A binder for this cupin domain-containing protein must fit a site built largely from loops, where aromatic and aliphatic side chains lie among charges and exposed backbone. The chemical problem is to cover the nonpolar surface while giving polar groups partners in place of the water they lose.

Target sequence: MQTVNLQEKFDQFDAYWTPHIVAEANGQHVRIAKLKNSFVWHKHDKEDELFIVVKGTLTVNFRDHVETVREGELLVIPRGVEHLPQSEEEVLLINITRAETTHTGDTVADVTIPLEKMKRL

The starting design, a 79-residue minibinder: GSFEFASDEAIVAHAIEVVEYQADDLGLTDEEIIEMYEALLRQMLGQSDDPEYRARVERLIRARIAAARRRLALRRLAQ

A model of the two together, with the target as the first chain:
Amino acid sequence: MQTVNLQEKFDQFDAYWTPHIVAEANGQHVRIAKLKNSFVWHKHDKEDELFIVVKGTLTVNFRDHVETVREGELLVIPRGVEHLPQSEEEVLLINITRAETTHTGDTVADVTIPLEKMKRL
Amino acid sequence: GSFEFASDEAIVAHAIEVVEYQADDLGLTDEEIIEMYEALLRQMLGQSDDPEYRARVERLIRARIAAARRRLALRRLAQ
């Protein structure tokens, strides 16, 4: 086992909205991503998401309210809840989700990126 | 200033741009790009029942799927 330096890993990519796997624990991926502006409203029917903001301020829109997640704060988004993350400036995010497929054999890793194509750093 | 949501057309165009950057960054094949756009299409169609929104999402994203399928077909013929 080795220590993971998050900033060193963030420095390895520039793409926004593109999660990268940096660790795995208890059947969950520890993923990092850079976010700016917005992408799409989405939800995950089979898994909760944990957002931890490492740098910046993330606004998470829900259909009926908004949550602000500042540096050093976290938010759990329950399965089935639509959300739209957004920010005016770059946000460095840790996203913790399930690594394994469900008993039905499928895991949605990201809105558009298949799990088998998500980069590991 | 605060970030505001653009028109439906701008939202779809922005989502397509993100997918194109993701595919380029990850070095994905045309088969994988088709899967990405199919996932985006399903996600965005689920956001609204408005017929004009749904027609716009379908048209714009399916055009990108068709382009990827054309590239794939041409590549296979060149083998």
């Amino acid at each position: 086992m080795q220590t993971v330096n998050l900033q060193e890993k963030f420095d390895q990519f520039d793409a926004y909205w593109t999660p990268h796997i940096v660790a795995e624990a208890n059947g969950q991926h520890v993923r990092i991503a850079k976010l700016k502006n917005s992408f799409v409203w989405h939800k995950h029917d089979k898994e909760d998401e944990l957002f931890i903001v490492v740098k910046g301020t993330l606004t998470v829109n829900f259909r009926d309210h908004v949550e602000t997640v500042r540096e050093g704060e976290l938010l759990v988004i329950p399965r089935g809840v639509e959300h739209l993350p957004q920010s005016e400036e770059e946000v460095l995010l840790i996203n913790i989700t399930r690594a394994e497929t469900t008993h039905t054999g499928d895991t949605v890793a990201d809105v558009t990126i298949p799990l088998e194509k998500m980069k590991r750093l | 200033g605060s970030f505001e949501f653009a028109s439906d057309e701008a939202i779809v165009a922005h989502a397509i741009e993100v997918v194109e950057y993701q595919a380029d960054d990850l070095g994905l094949t045309d088969e994988e790009i088709i899967e990405m756009y199919e996932a985006l299409l399903r996600q965005m169609l689920g956001q609204s029942d408005d017929p004009e929104y749904r027609a716009r999402v379908e048209r714009l994203i399916r055009a990108r799927i068709a382009a990827a399928r054309r590239r794939l077909a041409l590549r296979r013929l060149a083998q």

All structures and binding outcomes here are computed predictions, not measurements. Each trial mutates the parent, the best design so far, which is replaced only when a variant outperforms it. Residues belong to the binder unless identified as the target's.

## Trial 1: Position 18

Val18Ile outperforms the starting design in silico and is kept. Both side chains rest against target Trp17 and Phe39 from helix 1, so isoleucine's extra carbon probably fills this aromatic patch more completely.

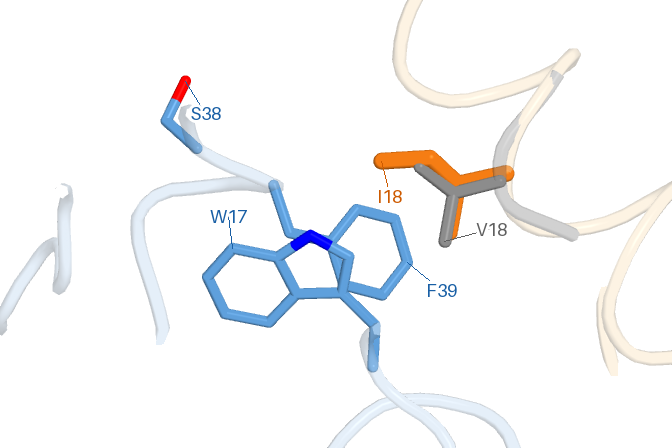
Val18Ile beside target Trp17, Ser38 and Phe39, with the old side chain gray, the new one orange and target residues blue. Throughout, dashed lines are the polar contacts of just the one model drawn; the description keeps to bonds found in a majority of the models.

## Trial 2: Positions 6, 14, 25 and 43

The calculation favors Ala6Pro, His14Asn, Asp25Glu and Gln43His together, and all four carry forward. Pro6 meets target Ser38, to which Asn14 hydrogen-bonds. The longer Glu25 keeps the salt bridge to target Lys119 and adds a hydrogen bond to target His20. His43 bonds to the target backbone at Trp41, whereas glutamine reached Lys43. The whole pose shifts, and no single mutation can take the credit.

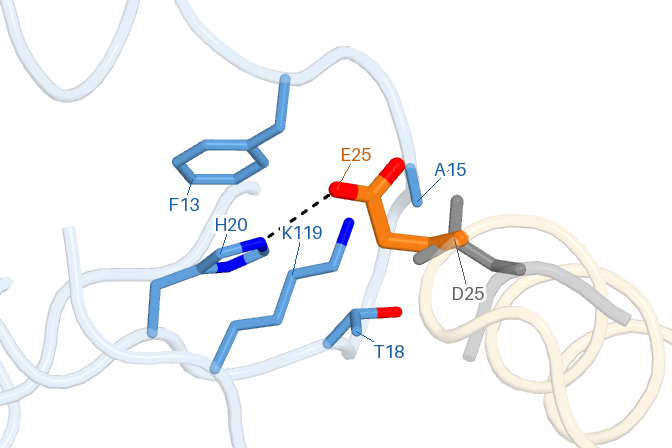
Asp25Glu with target Ala15, Thr18, His20 and Lys119.

## Trial 3: Positions 18, 22, 25 and 26

Combining Ile18Phe, Gln22Asp, Glu25Lys and Leu26Glu is strongly disfavored. No reliable pose emerges, leaving only inferences from the parent: lysine would face the like-charged target Lys119, Glu26 would bring charge against target Ile113, and aspartate might lose Gln22's bond to the backbone of target Trp17.

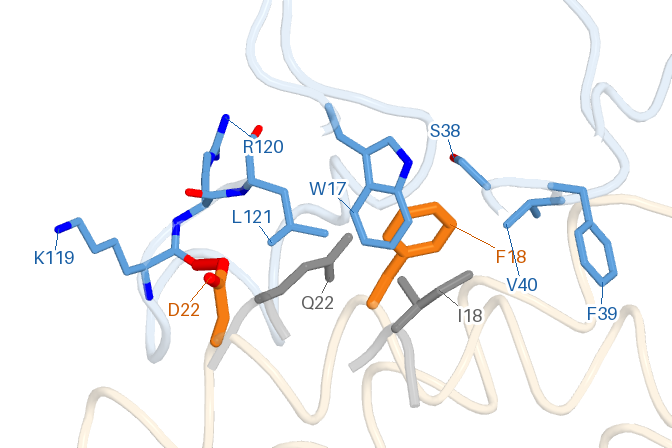
Ile18Phe and Gln22Asp with target Trp17, Phe39 and Lys119.

## Trial 4: Positions 11, 22, 36 and 47

With Ile11Phe, Gln22Tyr, Met36Asn and Gln47Met, the design underperforms badly in silico. Its placement is too uncertain to assign contacts. Rings may be too bulky where Ile11 meets target Val40 and Leu84, or where Gln22 meets target Thr18 and Ile113.

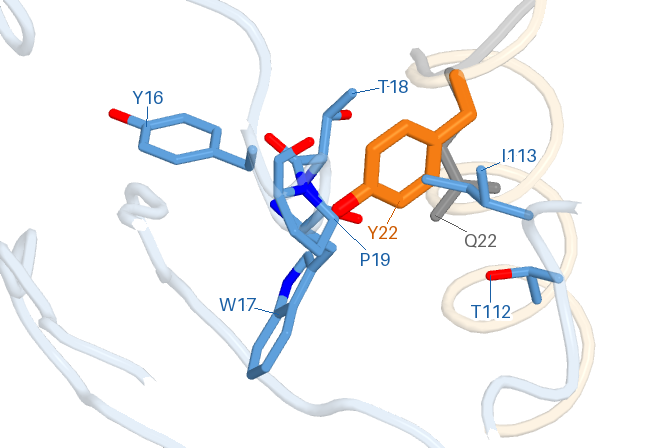
Gln22Tyr, overlaid on the parent's pose, with target Trp17, Thr18 and Ile113.

## Trial 5: Position 25

Glu25Tyr is disfavored by the calculation. Tyrosine still hydrogen-bonds to target His20 and adds contact with target Phe13, but gives up the salt bridge and backbone hydrogen bond to target Lys119. Extra packing apparently cannot replace that pairing.

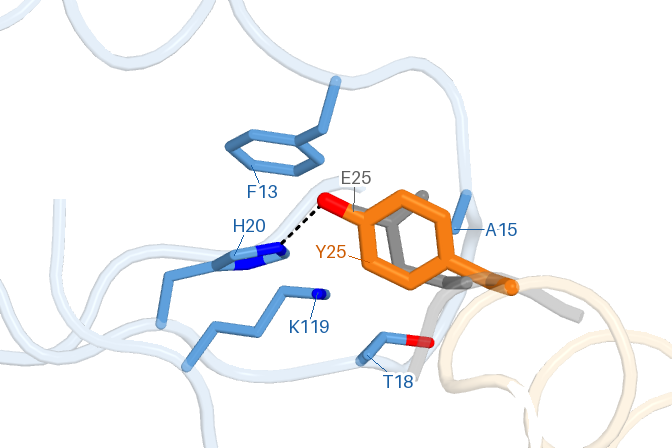
Glu25Tyr with target Phe13, His20 and Lys119.

## Trial 6: Positions 3, 5, 14 and 43

Phe3Asn, Phe5Ile, Asn14Ala and His43Leu together greatly underperform the parent. Asn3 abandons the ring's contacts with target Gln86, Ser87 and Glu88, while Ala14 and Leu43 lose the hydrogen bonds to target Ser38 and Trp41. Ile5 retains most of its position's packing. Several losses may add up.

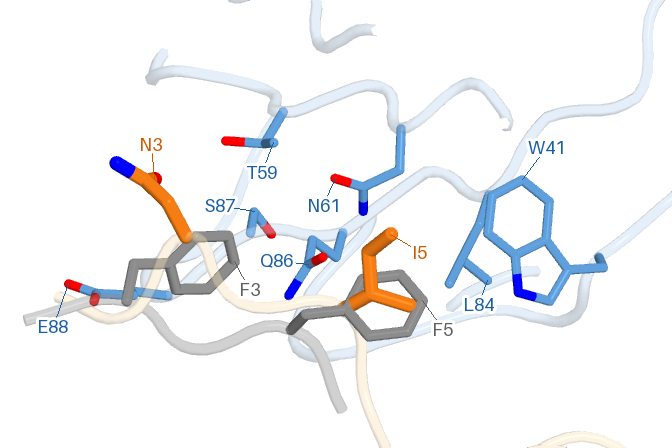
Phe3Asn and Phe5Ile with target Trp41, Asn61, Gln86 and Glu88.

## Trial 7: Position 5

Phe5Leu is favored by the calculation and joins the parent. This loop residue still lies against target Trp41 and Asn61 but leaves target Leu84, while neighboring Pro6 gains contact with target Gln86. A smaller side chain may let the loop settle better.

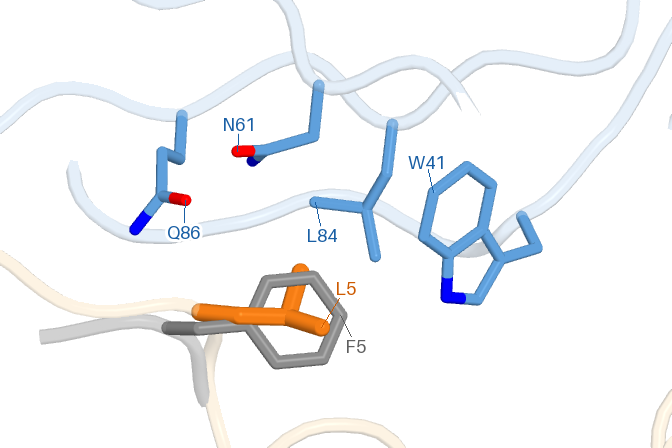
Phe5Leu with target Trp41, Asn61, Leu84 and Gln86.

## Trial 8: Positions 36 and 39

Met36Gln with Ala39Gly performs about like the parent and is not adopted. In helix 2, residue 36 only grazes the target in either form, and glycine drops alanine's contact with target Asp110. Neither side chain appears to contribute much.

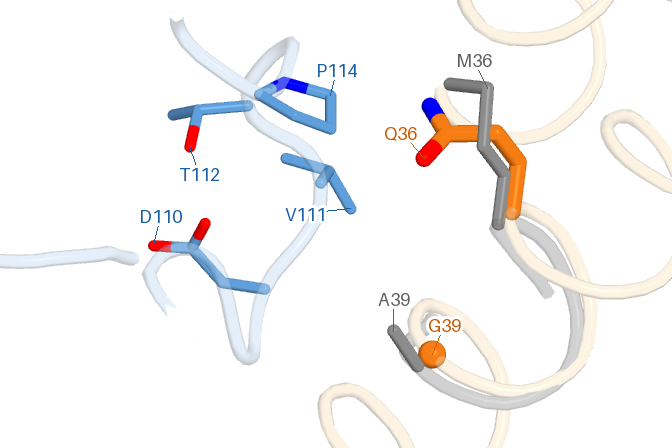
Met36Gln and Ala39Gly with target Asp110, Val111 and Thr112.

## Trial 9: Position 47

In silico, Gln47Phe underperforms the parent. Glutamine brushes target Trp41, Arg63 and Glu82, whereas phenylalanine settles against the tryptophan. That added packing does not explain the decline, though the charged neighbors may prefer a polar residue.

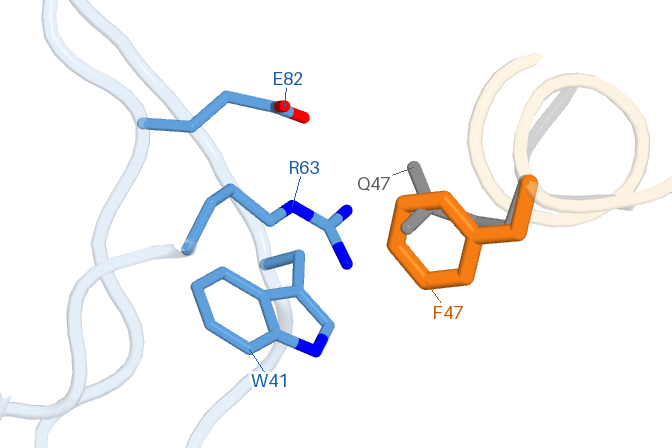
Gln47Phe with target Trp41, Arg63 and Glu82.

## Trial 10: Position 44

Met44Gln leaves the prediction essentially unchanged, so methionine stays. Contact with target Val40 loosens, perhaps offset by a new hydrogen bond from Gln47 to target Arg63.

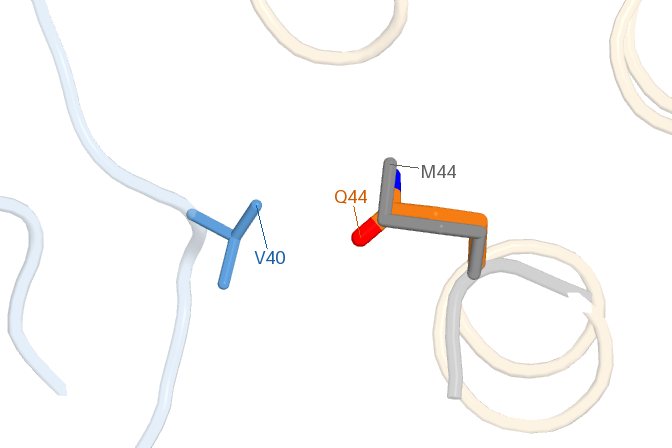
Met44Gln with target Val40.

## Trial 11: Position 42

The calculation is indifferent to Arg42Gln, which is set aside. Neither side chain makes lasting contact with the target, which probably explains why this helix 2 charge is dispensable.

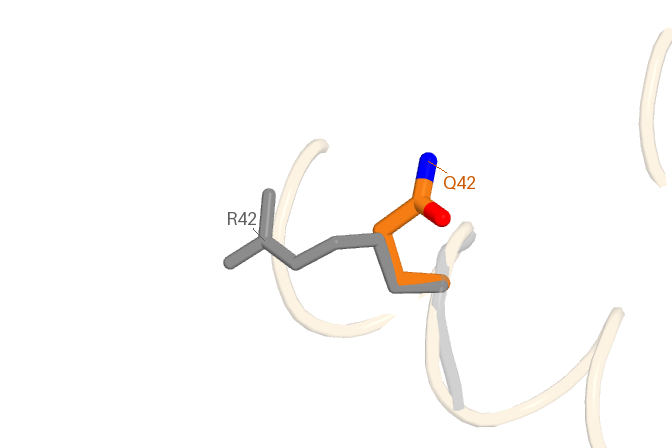
Arg42Gln, with no target residue near enough to draw.

## Trial 12: Position 26

The calculation disfavors Leu26Gln. Glutamine touches the same target residues, Thr18, Ile113 and Lys119, so the difference is probably chemical: partly burying an amide costs hydration, and this one gains no hydrogen bond to the target in return.

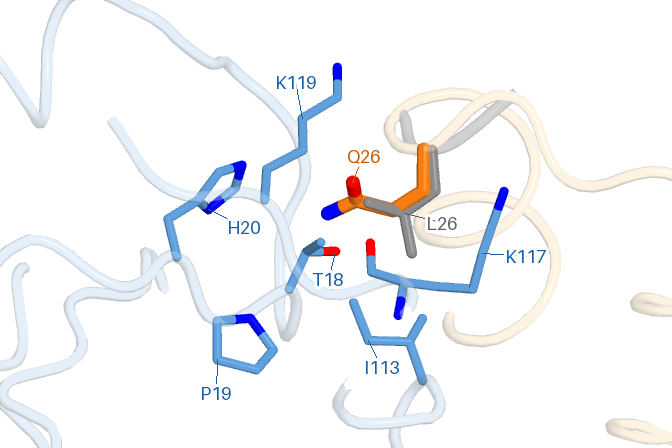
Leu26Gln with target Thr18, Ile113 and Lys119.

## Trial 13: Positions 6, 18, 22 and 39

A variant carrying Pro6Ala, Ile18Val, Gln22Asn and Ala39Glu underperforms by a wide margin. The shorter Asn22 trades the bond to the backbone of target Trp17 for bonds to target Tyr16 and Thr18. Glu25 loses its bond to target His20 and approaches target Asp14, a like charge. Reversing the earlier gain at position 18 may also contribute.

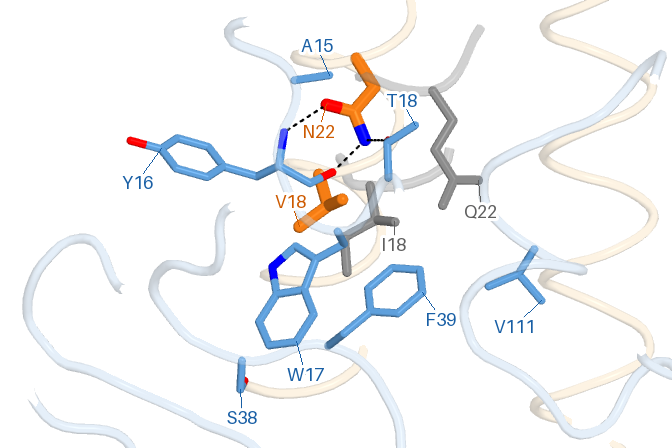
Gln22Asn and Ile18Val with target Tyr16, Trp17, Thr18 and Phe39.

## Trial 14: Positions 21 and 47

Tyr21Gln and Gln47Asn roughly tie with the parent, which stands. Gln21 exchanges packing against target Tyr16 for a bond to its backbone, and Asn47 bonds to the backbone of target Trp41. Such hydrogen bonds may merely replace those made with water.

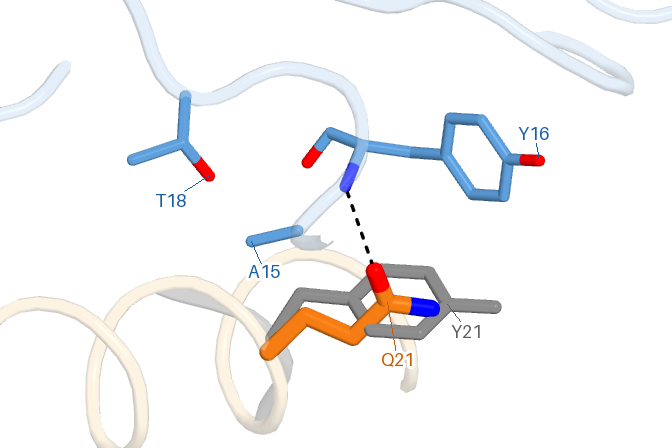
Tyr21Gln with target Ala15, Tyr16 and Thr18.

## Trial 15: Position 15

Ala15Trp is heavily disfavored by the calculation. Alanine scarcely reaches target Val40, while tryptophan presses against target Val40 and Val111. Farther along helix 1, Glu25 and Leu26 both lose target Thr18, suggesting that the ring wedges the helix out of place.

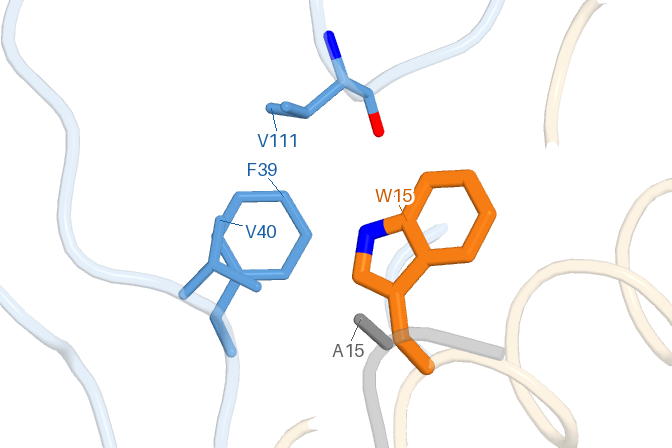
Ala15Trp with target Phe39, Val40 and Val111.

## Trial 16: Positions 3 and 21

Phe3Leu with Tyr21Gly outperforms the parent in silico, and both are retained. Leu3 preserves the contacts with target Gln86, Ser87 and Glu88, and Pro6 gains target Leu84. Yet Gly21 relinquishes target Tyr16, and Glu25 loses its bond to target His20. The contacts do not clearly explain the gain, and neither mutation is tested alone.

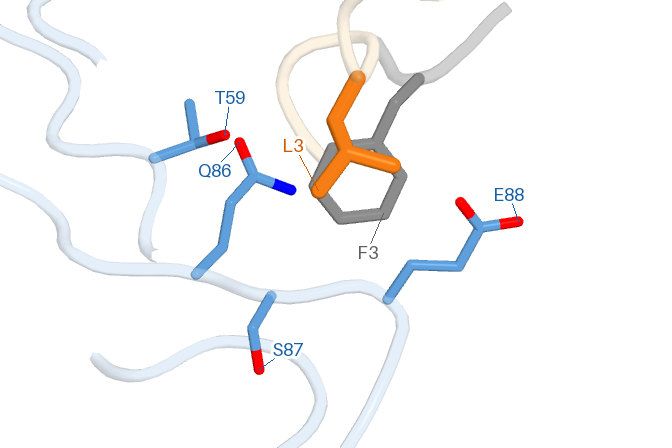
Phe3Leu with target Gln86, Ser87 and Glu88.

## Trial 17: Positions 28 and 39

Pairing Leu28Phe with Ala39Gly makes little computed difference, and neither is kept. Phe28, in the loop after helix 1, lies more fully against target Lys117, while Gly39 loses a faint contact with target Asp110. Both contacts seem peripheral.

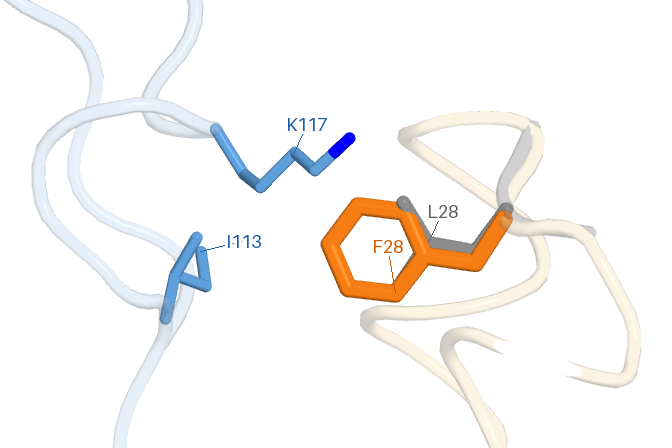
Leu28Phe with target Ile113 and Lys117.

## Trial 18: Position 39

Ala39Gly alone is about level with the parent, so alanine remains. Either residue only skims target Asp110. This suggests that glycine masks no benefit from Leu28Phe in the preceding trial.

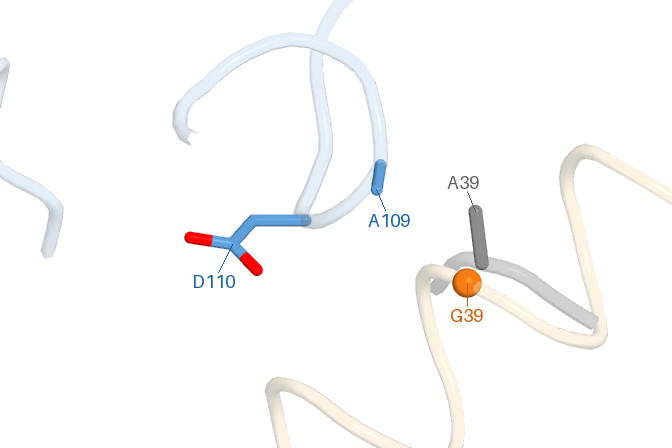
Ala39Gly with target Ala109 and Asp110.

## The resulting design

The best design comes from trial 16: GSLELPSDEAIVANAIEIVEGQADELGLTDEEIIEMYEALLRHMLGQSDDPEYRARVERLIRARIAAARRRLALRRLAQ

It carries Phe3Leu, Phe5Leu, Ala6Pro, His14Asn, Val18Ile, Tyr21Gly, Asp25Glu and Gln43His. It far outperforms the start in silico, and its interface is predicted with confidence.

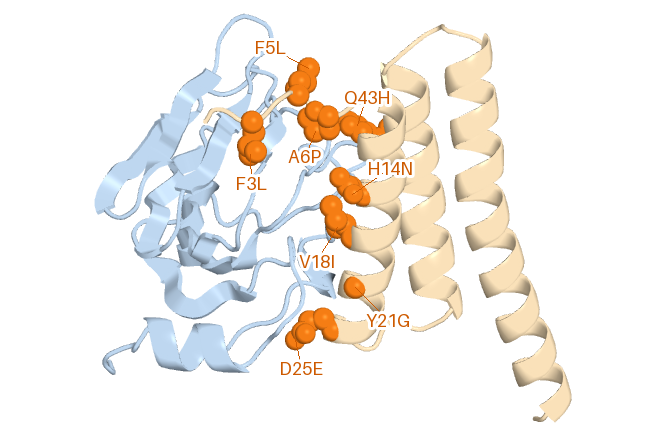
The final complex, with the target pale blue, the binder pale orange and side chains that differ from the start as orange spheres.

The predictions favor moderately sized aliphatic side chains: Ile18 against target Trp17 and Phe39, Leu26 against target Ile113, and Leu5 against target Trp41, with Leu3 and Pro6 extending the loop's contact. At position 25 they favor glutamate paired with target Lys119. Asn14, Gln22 and His43 supply hydrogen bonds to target Ser38 and the target backbone at Trp17 and Trp41, although their value is inferred only from combined mutations.

Positions 28, 36, 39, 42 and 44 tolerate the substitutions tried, and position 21 needs no ring. The calculations argue against bulk at 15, loss of the negative charge at 25, a polar side chain at 26 and phenylalanine at 47, even when the replacement touches more of the target.